# Fitting an antibody to an aromatic patch among charges

The site on this DUF2789 domain-containing protein from Alteromonadaceae poses a mixed chemical problem. Phenylalanines on a helix lie among acidic, basic and polar side chains, so an antibody Fv has to cover a greasy surface while accommodating neighbours that are costly to take out of water. All structures and binding effects here are computed, not measured.

Target sequence: MLTENLEMKDLFLQLGLANDDESIETFISEHKGLEKSVKLEEAPFWTESQATFIRQSFFEDAEWTELIDQLDNRLR

Starting Fv: VH: EVQLVQSGGDLVQPGGSLRLSCAVSGFTVSDYFMTWVRQAPGRGLEWVSLISISGSTYYADSVKGRFTISRDNSKNTLYLQMNSLRVEDTAVYYCARLTFDAKAWAYLDYWGQGTLVTVSS VL: DIQMTQSPSALSASVGDRVTITCQASQDISSYLNWYQQKPGKAPKLLIYDASKLQTGVPSRFSGGGSGTDFTFTISSLQPEDIATYYCHQGLTARMTFGQGTKVELK

Numbering is sequential along each chain. At the start, target F59 is surrounded by heavy-chain F33, L98, F100, W105 and A106, together with light-chain A94. On the flanks, heavy-chain Y58 hydrogen-bonds to target E60 and light-chain Y32 to target K39. Each candidate is made from the best design so far, the baseline, and compared with it.

## CDR-H3 and its neighbours along the helix

Following heavy-chain K103G/W105Y, the target is predicted to be bound better than by the starting Fv. In CDR-H3, the tryptophan lies against target R55 and F59, whereas the tyrosine has no stable contact, and neither residue at heavy-chain 103 has one. The gains appear elsewhere: heavy-chain A104 now rests on target R55 with a backbone hydrogen bond, and heavy-chain L50 reaches target F59. Perhaps a flexible glycine and a smaller ring let the loop settle differently. Both edits enter the baseline.

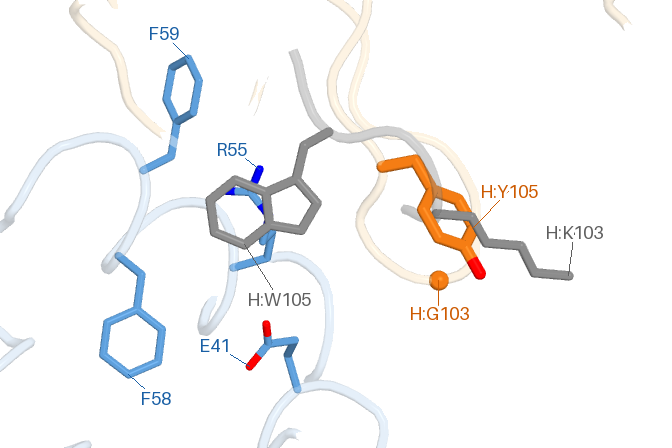
Heavy-chain W105Y and K103G, with old side chains in gray, new ones in orange, and target E41, R55, F58 and F59 in blue. In every panel, a dashed line is a polar contact in that particular model; the text follows the consensus of the predictions, so the two can differ.

When heavy-chain L50Y/S52K/S56R and light-chain Y32S are introduced, the modelled complex is far weaker. Placing positive charges in CDR-H2 near target E60 looks reasonable, but the candidate also replaces the leucine against target F59 and the CDR-L1 tyrosine, which by now hydrogen-bonds to target E41 and leans on R55. No reliable pose emerges to show which change matters, and the baseline stays.

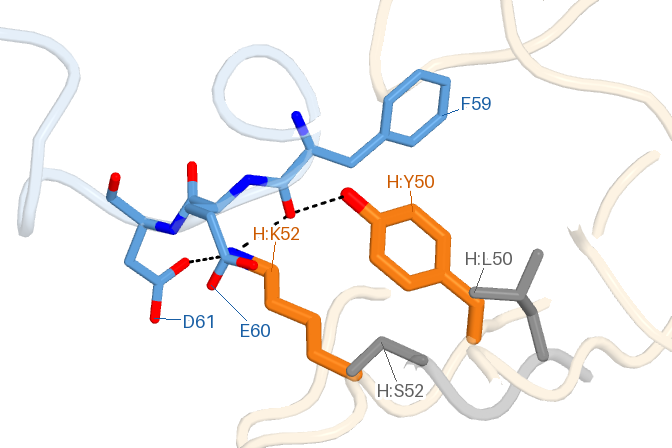
Heavy-chain S52K and L50Y with target F59, E60 and D61.

## CDR-L3 and the heavy-chain loops around target R55 and F59

There is reason to expect that heavy-chain A106P with light-chain L92Y leaves binding about the same. Proline touches target F59 as alanine does, and light-chain 92 keeps its backbone hydrogen bond to target R55, which needs no particular side chain. The bond from heavy-chain A104 to target R55 disappears without an evident net cost. Neither edit is kept.

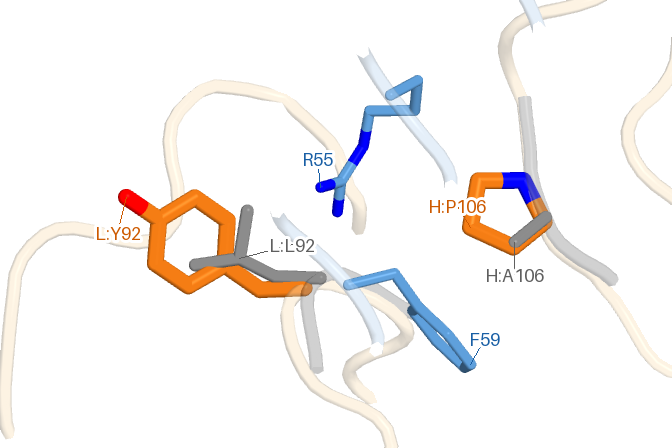
Light-chain L92Y and heavy-chain A106P with target R55 and F59.

With heavy-chain A104V and light-chain L92K, predicted binding improves on the baseline. Valine retains the backbone hydrogen bond and contact with target R55, and its extra methyl groups extend the fit to target E41 and A51, although heavy-chain A106 leaves target F59. The lysine simply preserves the backbone bond to target R55. The contacts point toward the valine, but a lysine could also suit this acidic target, and the two are not separated. Both are carried forward.

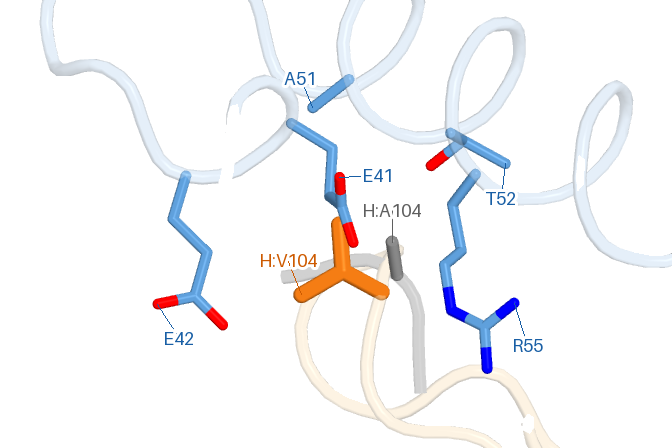
Heavy-chain A104V with target E41, E42, A51, T52 and R55.

When heavy-chain Y58S and light-chain G91V/A94S/R95K are introduced, the computed complex is far tighter. The tyrosine's hold on target E60 is gone, but heavy-chain S54 and S56 now hydrogen-bond to that glutamate, as though removing the ring lets it approach the small hydroxyls of CDR-H2. In CDR-L3, residue 94 still touches target F59, while its backbone-to-backbone hydrogen bond shifts from target F59 to F58. Light-chain V91 keeps the backbone bond to target R55, and light-chain 95 has no lasting contact before or after. Light-chain Y32 also settles against target E41, as heavy-chain L50 withdraws from target F59. The gain belongs to the edits as a group, and all four join the baseline.

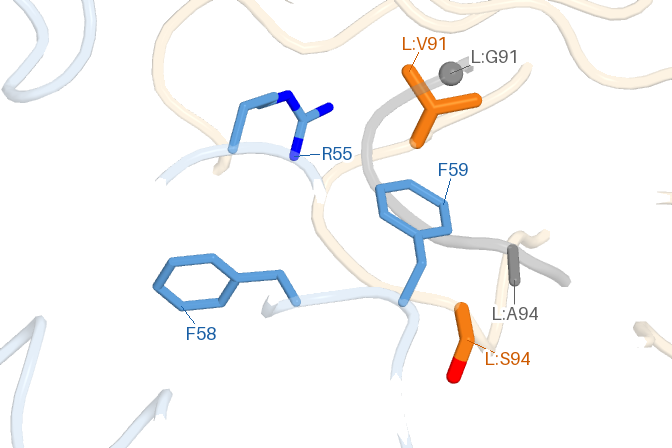
Light-chain A94S and G91V with target R55, F58 and F59.

Heavy-chain S52A/L98Q/G103T with light-chain S94G is expected to make binding far weaker. Alanine touches target E60 but lacks the hydroxyl with which heavy-chain S52 bonds to it. Glutamine remains against target F59, putting a polar amide beside the ring, and threonine finds target E48. Light-chain G94 keeps the backbone bond to target F58 but gives up F59. Heavy-chain V104 also loses target A51, and light-chain T93 loses target F58. Several losses plausibly add up, and the candidate is dropped.

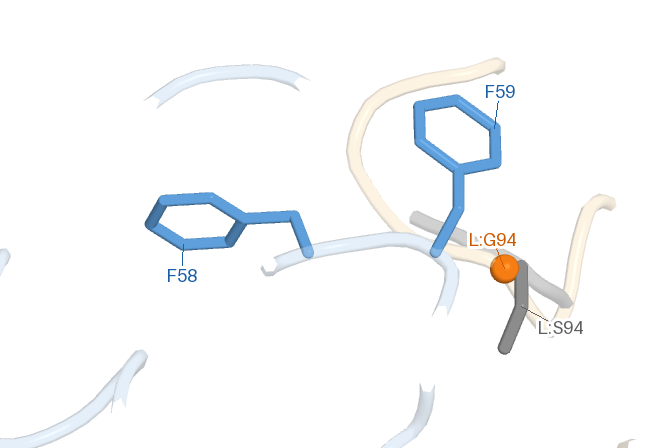
Light-chain S94G with target F58 and F59.

Following heavy-chain F100I and light-chain S94G, the target is predicted to be bound far less well than by the baseline. The phenylalanine spans target R55, Q56 and F59, while isoleucine reaches only the last two. Heavy-chain V104 no longer nestles against target A51 and R55. As in the previous candidate, the glycine loses target F59 and light-chain T93 loses target F58. That repetition suggests a side chain at light-chain 94 helps seat the loop, though S94G is never tested alone. The baseline stands.

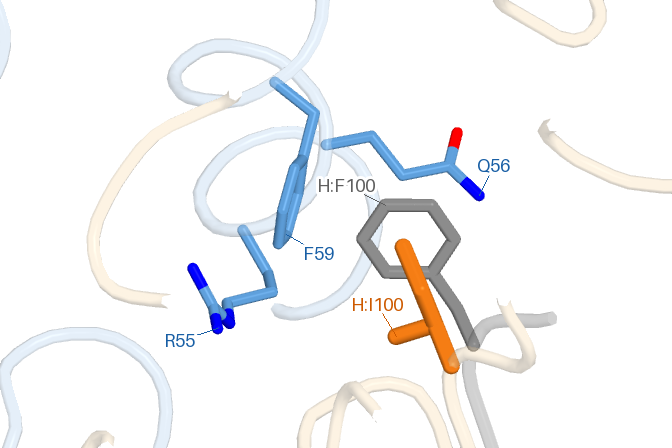
Heavy-chain F100I with target R55, Q56 and F59.

## The CDR-H3 tip and the charged flank

When heavy-chain G103D/V104A is introduced, the modelled complex is much weaker. Glycine skims target T52, R55 and Q56, whereas aspartate finds no steady partner. Alanine still meets target A51 and R55, but loses target E41 and the backbone bond to R55. Across the interface, light-chain T93 and S94 both let go of target F58. An added carboxylate on a less flexible tip may sit poorly near an acidic surface, compounding the smaller side chain next door. Neither edit is retained.

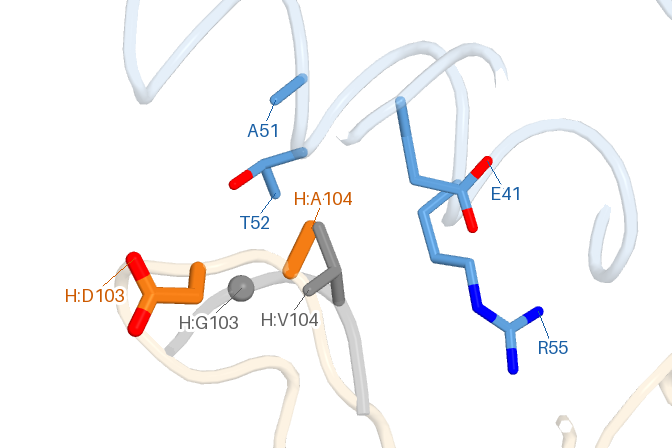
Heavy-chain V104A and G103D with target E41, A51, T52 and R55.

There is reason to expect that heavy-chain L50F/S52N/G103L with light-chain Y32I greatly weakens binding. In the baseline, the tyrosine lies across target K39, E41 and R55 and hydrogen-bonds to E41, which an isoleucine side chain cannot do. The heavy-chain edits replace a serine bonded to target E60 and enlarge two residues that only graze the helix. The new pose is too uncertain to apportion the loss, and the baseline is unchanged.

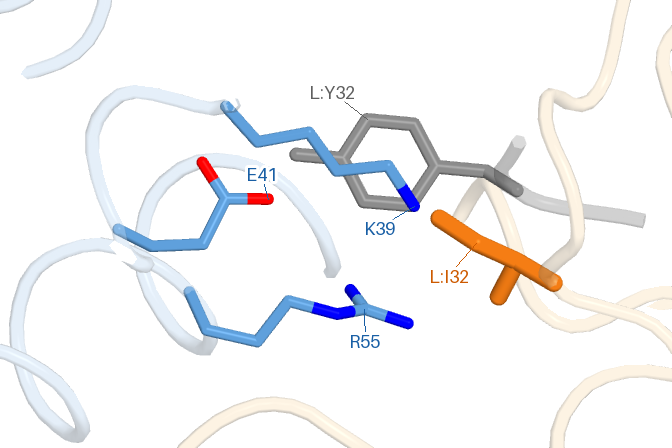
Light-chain Y32I with target K39, E41 and R55.

After heavy-chain T57R/F100L/Y105N and light-chain Y32K, predicted binding falls far below the baseline. Heavy-chain T57 and Y105 are peripheral, the first brushing target D61 and the second target K39 and E42. Heavy-chain F100 and light-chain Y32, however, both lay broad rings against target R55 and its neighbours. Removing those rings is the likelier cause, but without a dependable pose this inference rests on the old contacts. The candidate is set aside.

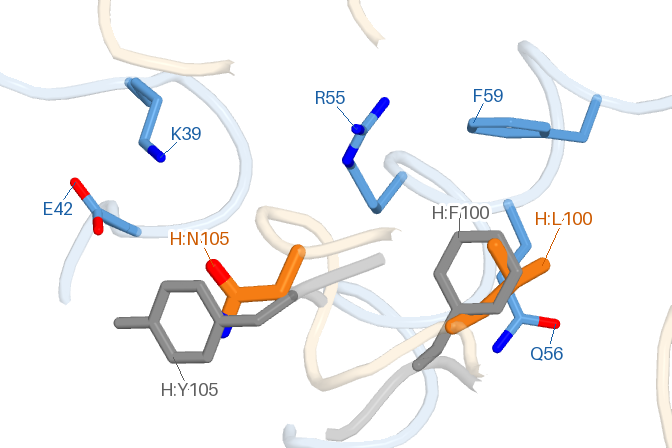
Heavy-chain F100L and Y105N, laid onto the baseline's pose, with target K39, E42, R55, Q56 and F59.

When heavy-chain V104A and light-chain S94A restore two starting residues, the computed complex is weaker. Heavy-chain A104 again lacks the contact with target E41 and the backbone bond to R55. Light-chain A94 touches target F59 but loses the backbone bond to F58. Light-chain T93 also leaves target F58, and heavy-chain F33 leaves target E60. The setback is smaller than with heavy-chain G103D/V104A, suggesting that the aspartate costs more than light-chain S94A does. Valine and serine stay in the baseline.

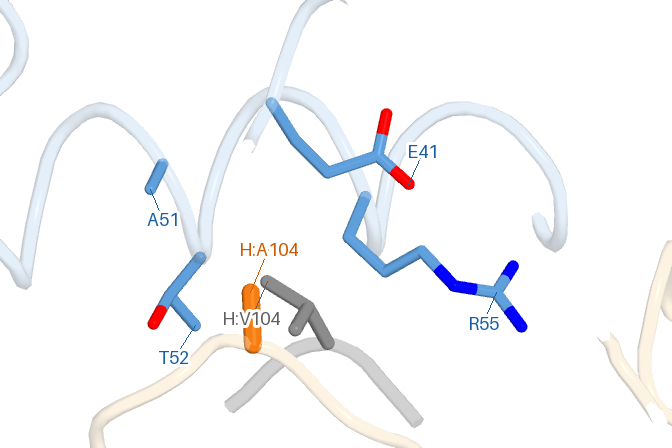
Heavy-chain V104A with target E41, A51, T52 and R55.

Heavy-chain G103S with light-chain D50W is expected to weaken binding greatly. The CDR-L2 aspartate sits near the like charge of target E42, but it also forms a salt bridge with target K39. Tryptophan removes attraction and repulsion together and adds considerable bulk, while serine may restrict the CDR-H3 tip. The model cannot place this candidate with confidence, so either edit could be responsible, and neither is kept.

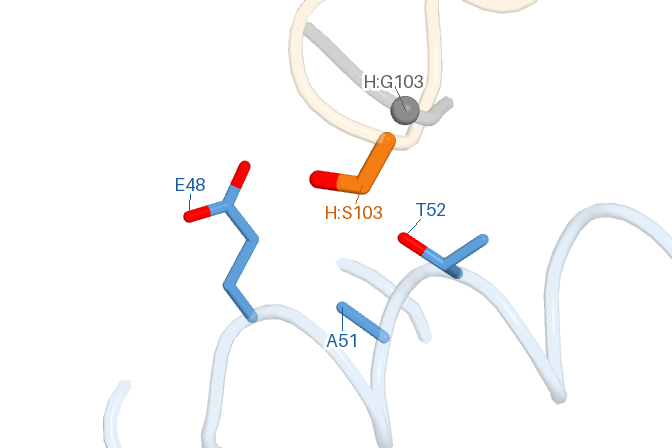
Heavy-chain G103S with target E48, A51 and T52.

## Target E60 and the rim around F59

Following heavy-chain S52R and light-chain V91L, the target is predicted to be bound less well than by the baseline. Locally, both look attractive: arginine makes a salt bridge with target E60, and leucine adds contact with target F59 while keeping the backbone bond to R55. Heavy-chain L50 also reaches target F59, and light-chain S94 gains a backbone bond to it. Against this, heavy-chain S54 loses its bond to target E60, and heavy-chain F33 loses target Q56 and E60. The long arginine may disturb the compact arrangement around the glutamate, but the contacts do not clearly explain the net loss. The baseline holds.

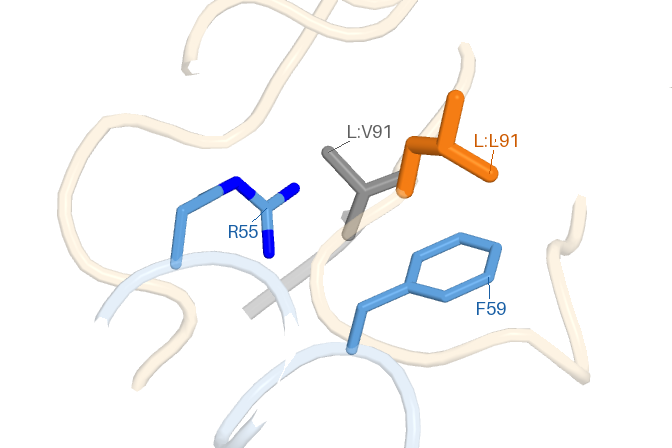
Light-chain V91L with target R55 and F59.

When heavy-chain T57K/F100S is introduced, the modelled complex is far weaker. The threonine has only a glancing contact with target D61, whereas the phenylalanine covers target R55, Q56 and F59, a surface that serine is too small to span. No trustworthy pose is available, but the result agrees with the other candidates that remove this ring. Both edits are discarded.

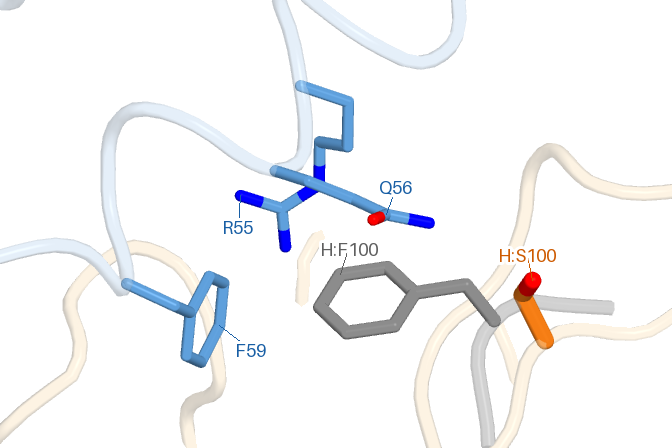
Heavy-chain F100S, laid onto the baseline's pose, with target R55, Q56 and F59.

There is reason to expect that heavy-chain S54A with light-chain Y32I makes binding much weaker. Alanine loses the hydrogen bond to target E60. Isoleucine still meets target K39 and R55, but neither touches nor bonds to E41. At target F59, light-chain V91 comes into contact as light-chain M96 moves away. Each edit takes a hydroxyl from a target carboxylate, which suggests that nonpolar contact is a poor substitute on these flanks. The baseline is retained.

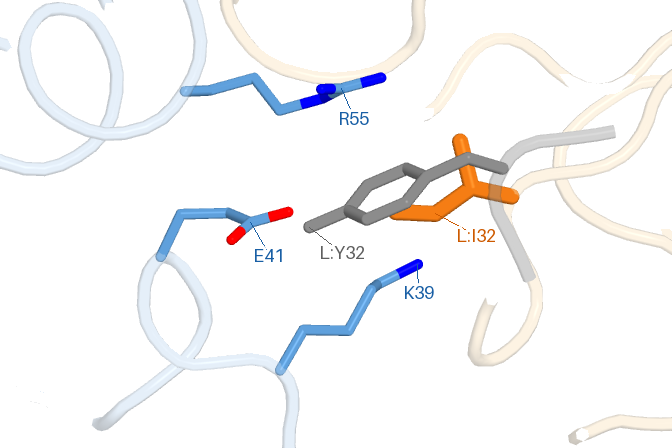
Light-chain Y32I with target K39, E41 and R55.

With heavy-chain F33A/S56L/L98I and light-chain M96L, predicted binding is far poorer than the baseline's. Alanine in CDR-H1 abandons the ring's contacts with target Q56, F59 and E60. Heavy-chain L56 touches target E60 without a hydrogen bond, and heavy-chain I98 scarcely reaches target F59, although light-chain L96 stays against it. Heavy-chain L50 and S52 gain contact with target F59 and E60, respectively. Light-chain T93 leaves target F58, and the backbone bond from light-chain S94 moves back to target F59. These adjustments apparently cannot compensate for a thinner wall around the central ring, and the candidate is not adopted.

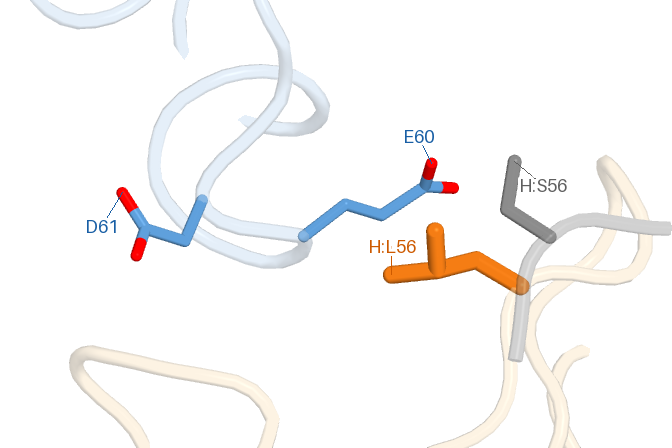
Heavy-chain S56L with target E60 and D61.

## The whole interface

The best design carries heavy-chain Y58S/K103G/A104V/W105Y and light-chain G91V/L92K/A94S/R95K. It is predicted to bind far better than the starting Fv, and its interface is modelled with confidence.

Final Fv: VH: EVQLVQSGGDLVQPGGSLRLSCAVSGFTVSDYFMTWVRQAPGRGLEWVSLISISGSTSYADSVKGRFTISRDNSKNTLYLQMNSLRVEDTAVYYCARLTFDAGVYAYLDYWGQGTLVTVSS VL: DIQMTQSPSALSASVGDRVTITCQASQDISSYLNWYQQKPGKAPKLLIYDASKLQTGVPSRFSGGGSGTDFTFTISSLQPEDIATYYCHQVKTSKMTFGQGTKVELK

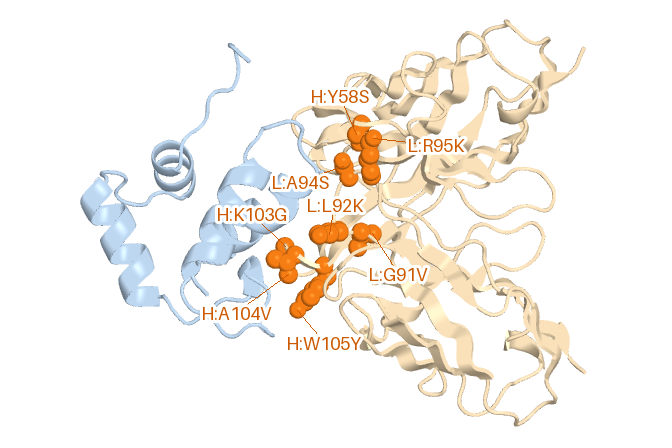
The final complex, with the target in pale blue, the binder in pale orange, and side chains that differ from the start as orange spheres.

The predictions favor a hydrophobic enclosure for target F59, with aromatic rings at heavy-chain 33 and 100, supported by heavy-chain L98 and light-chain M96. Along the helix, they favor glycine at heavy-chain 103 beside a compact, branched valine at 104. CDR-L3 works largely through its backbone, with light-chain 91 and 92 bonding to target R55 and a small serine at light-chain 94 pairing with target F58 while touching F59.

On the flanks, the preferred partners are serines at heavy-chain 52, 54 and 56 for target E60, tyrosine at light-chain 32 for target E41, and aspartate at light-chain 50 for target K39. Because every candidate combines edits, these individual preferences remain inferences. Taken together, the predictions argue against shrinking the contacting rings at heavy-chain 33 and 100 or light-chain 32, replacing the bonded hydroxyls with hydrocarbon, or crowding CDR-H2 with long basic side chains merely because the target is acidic.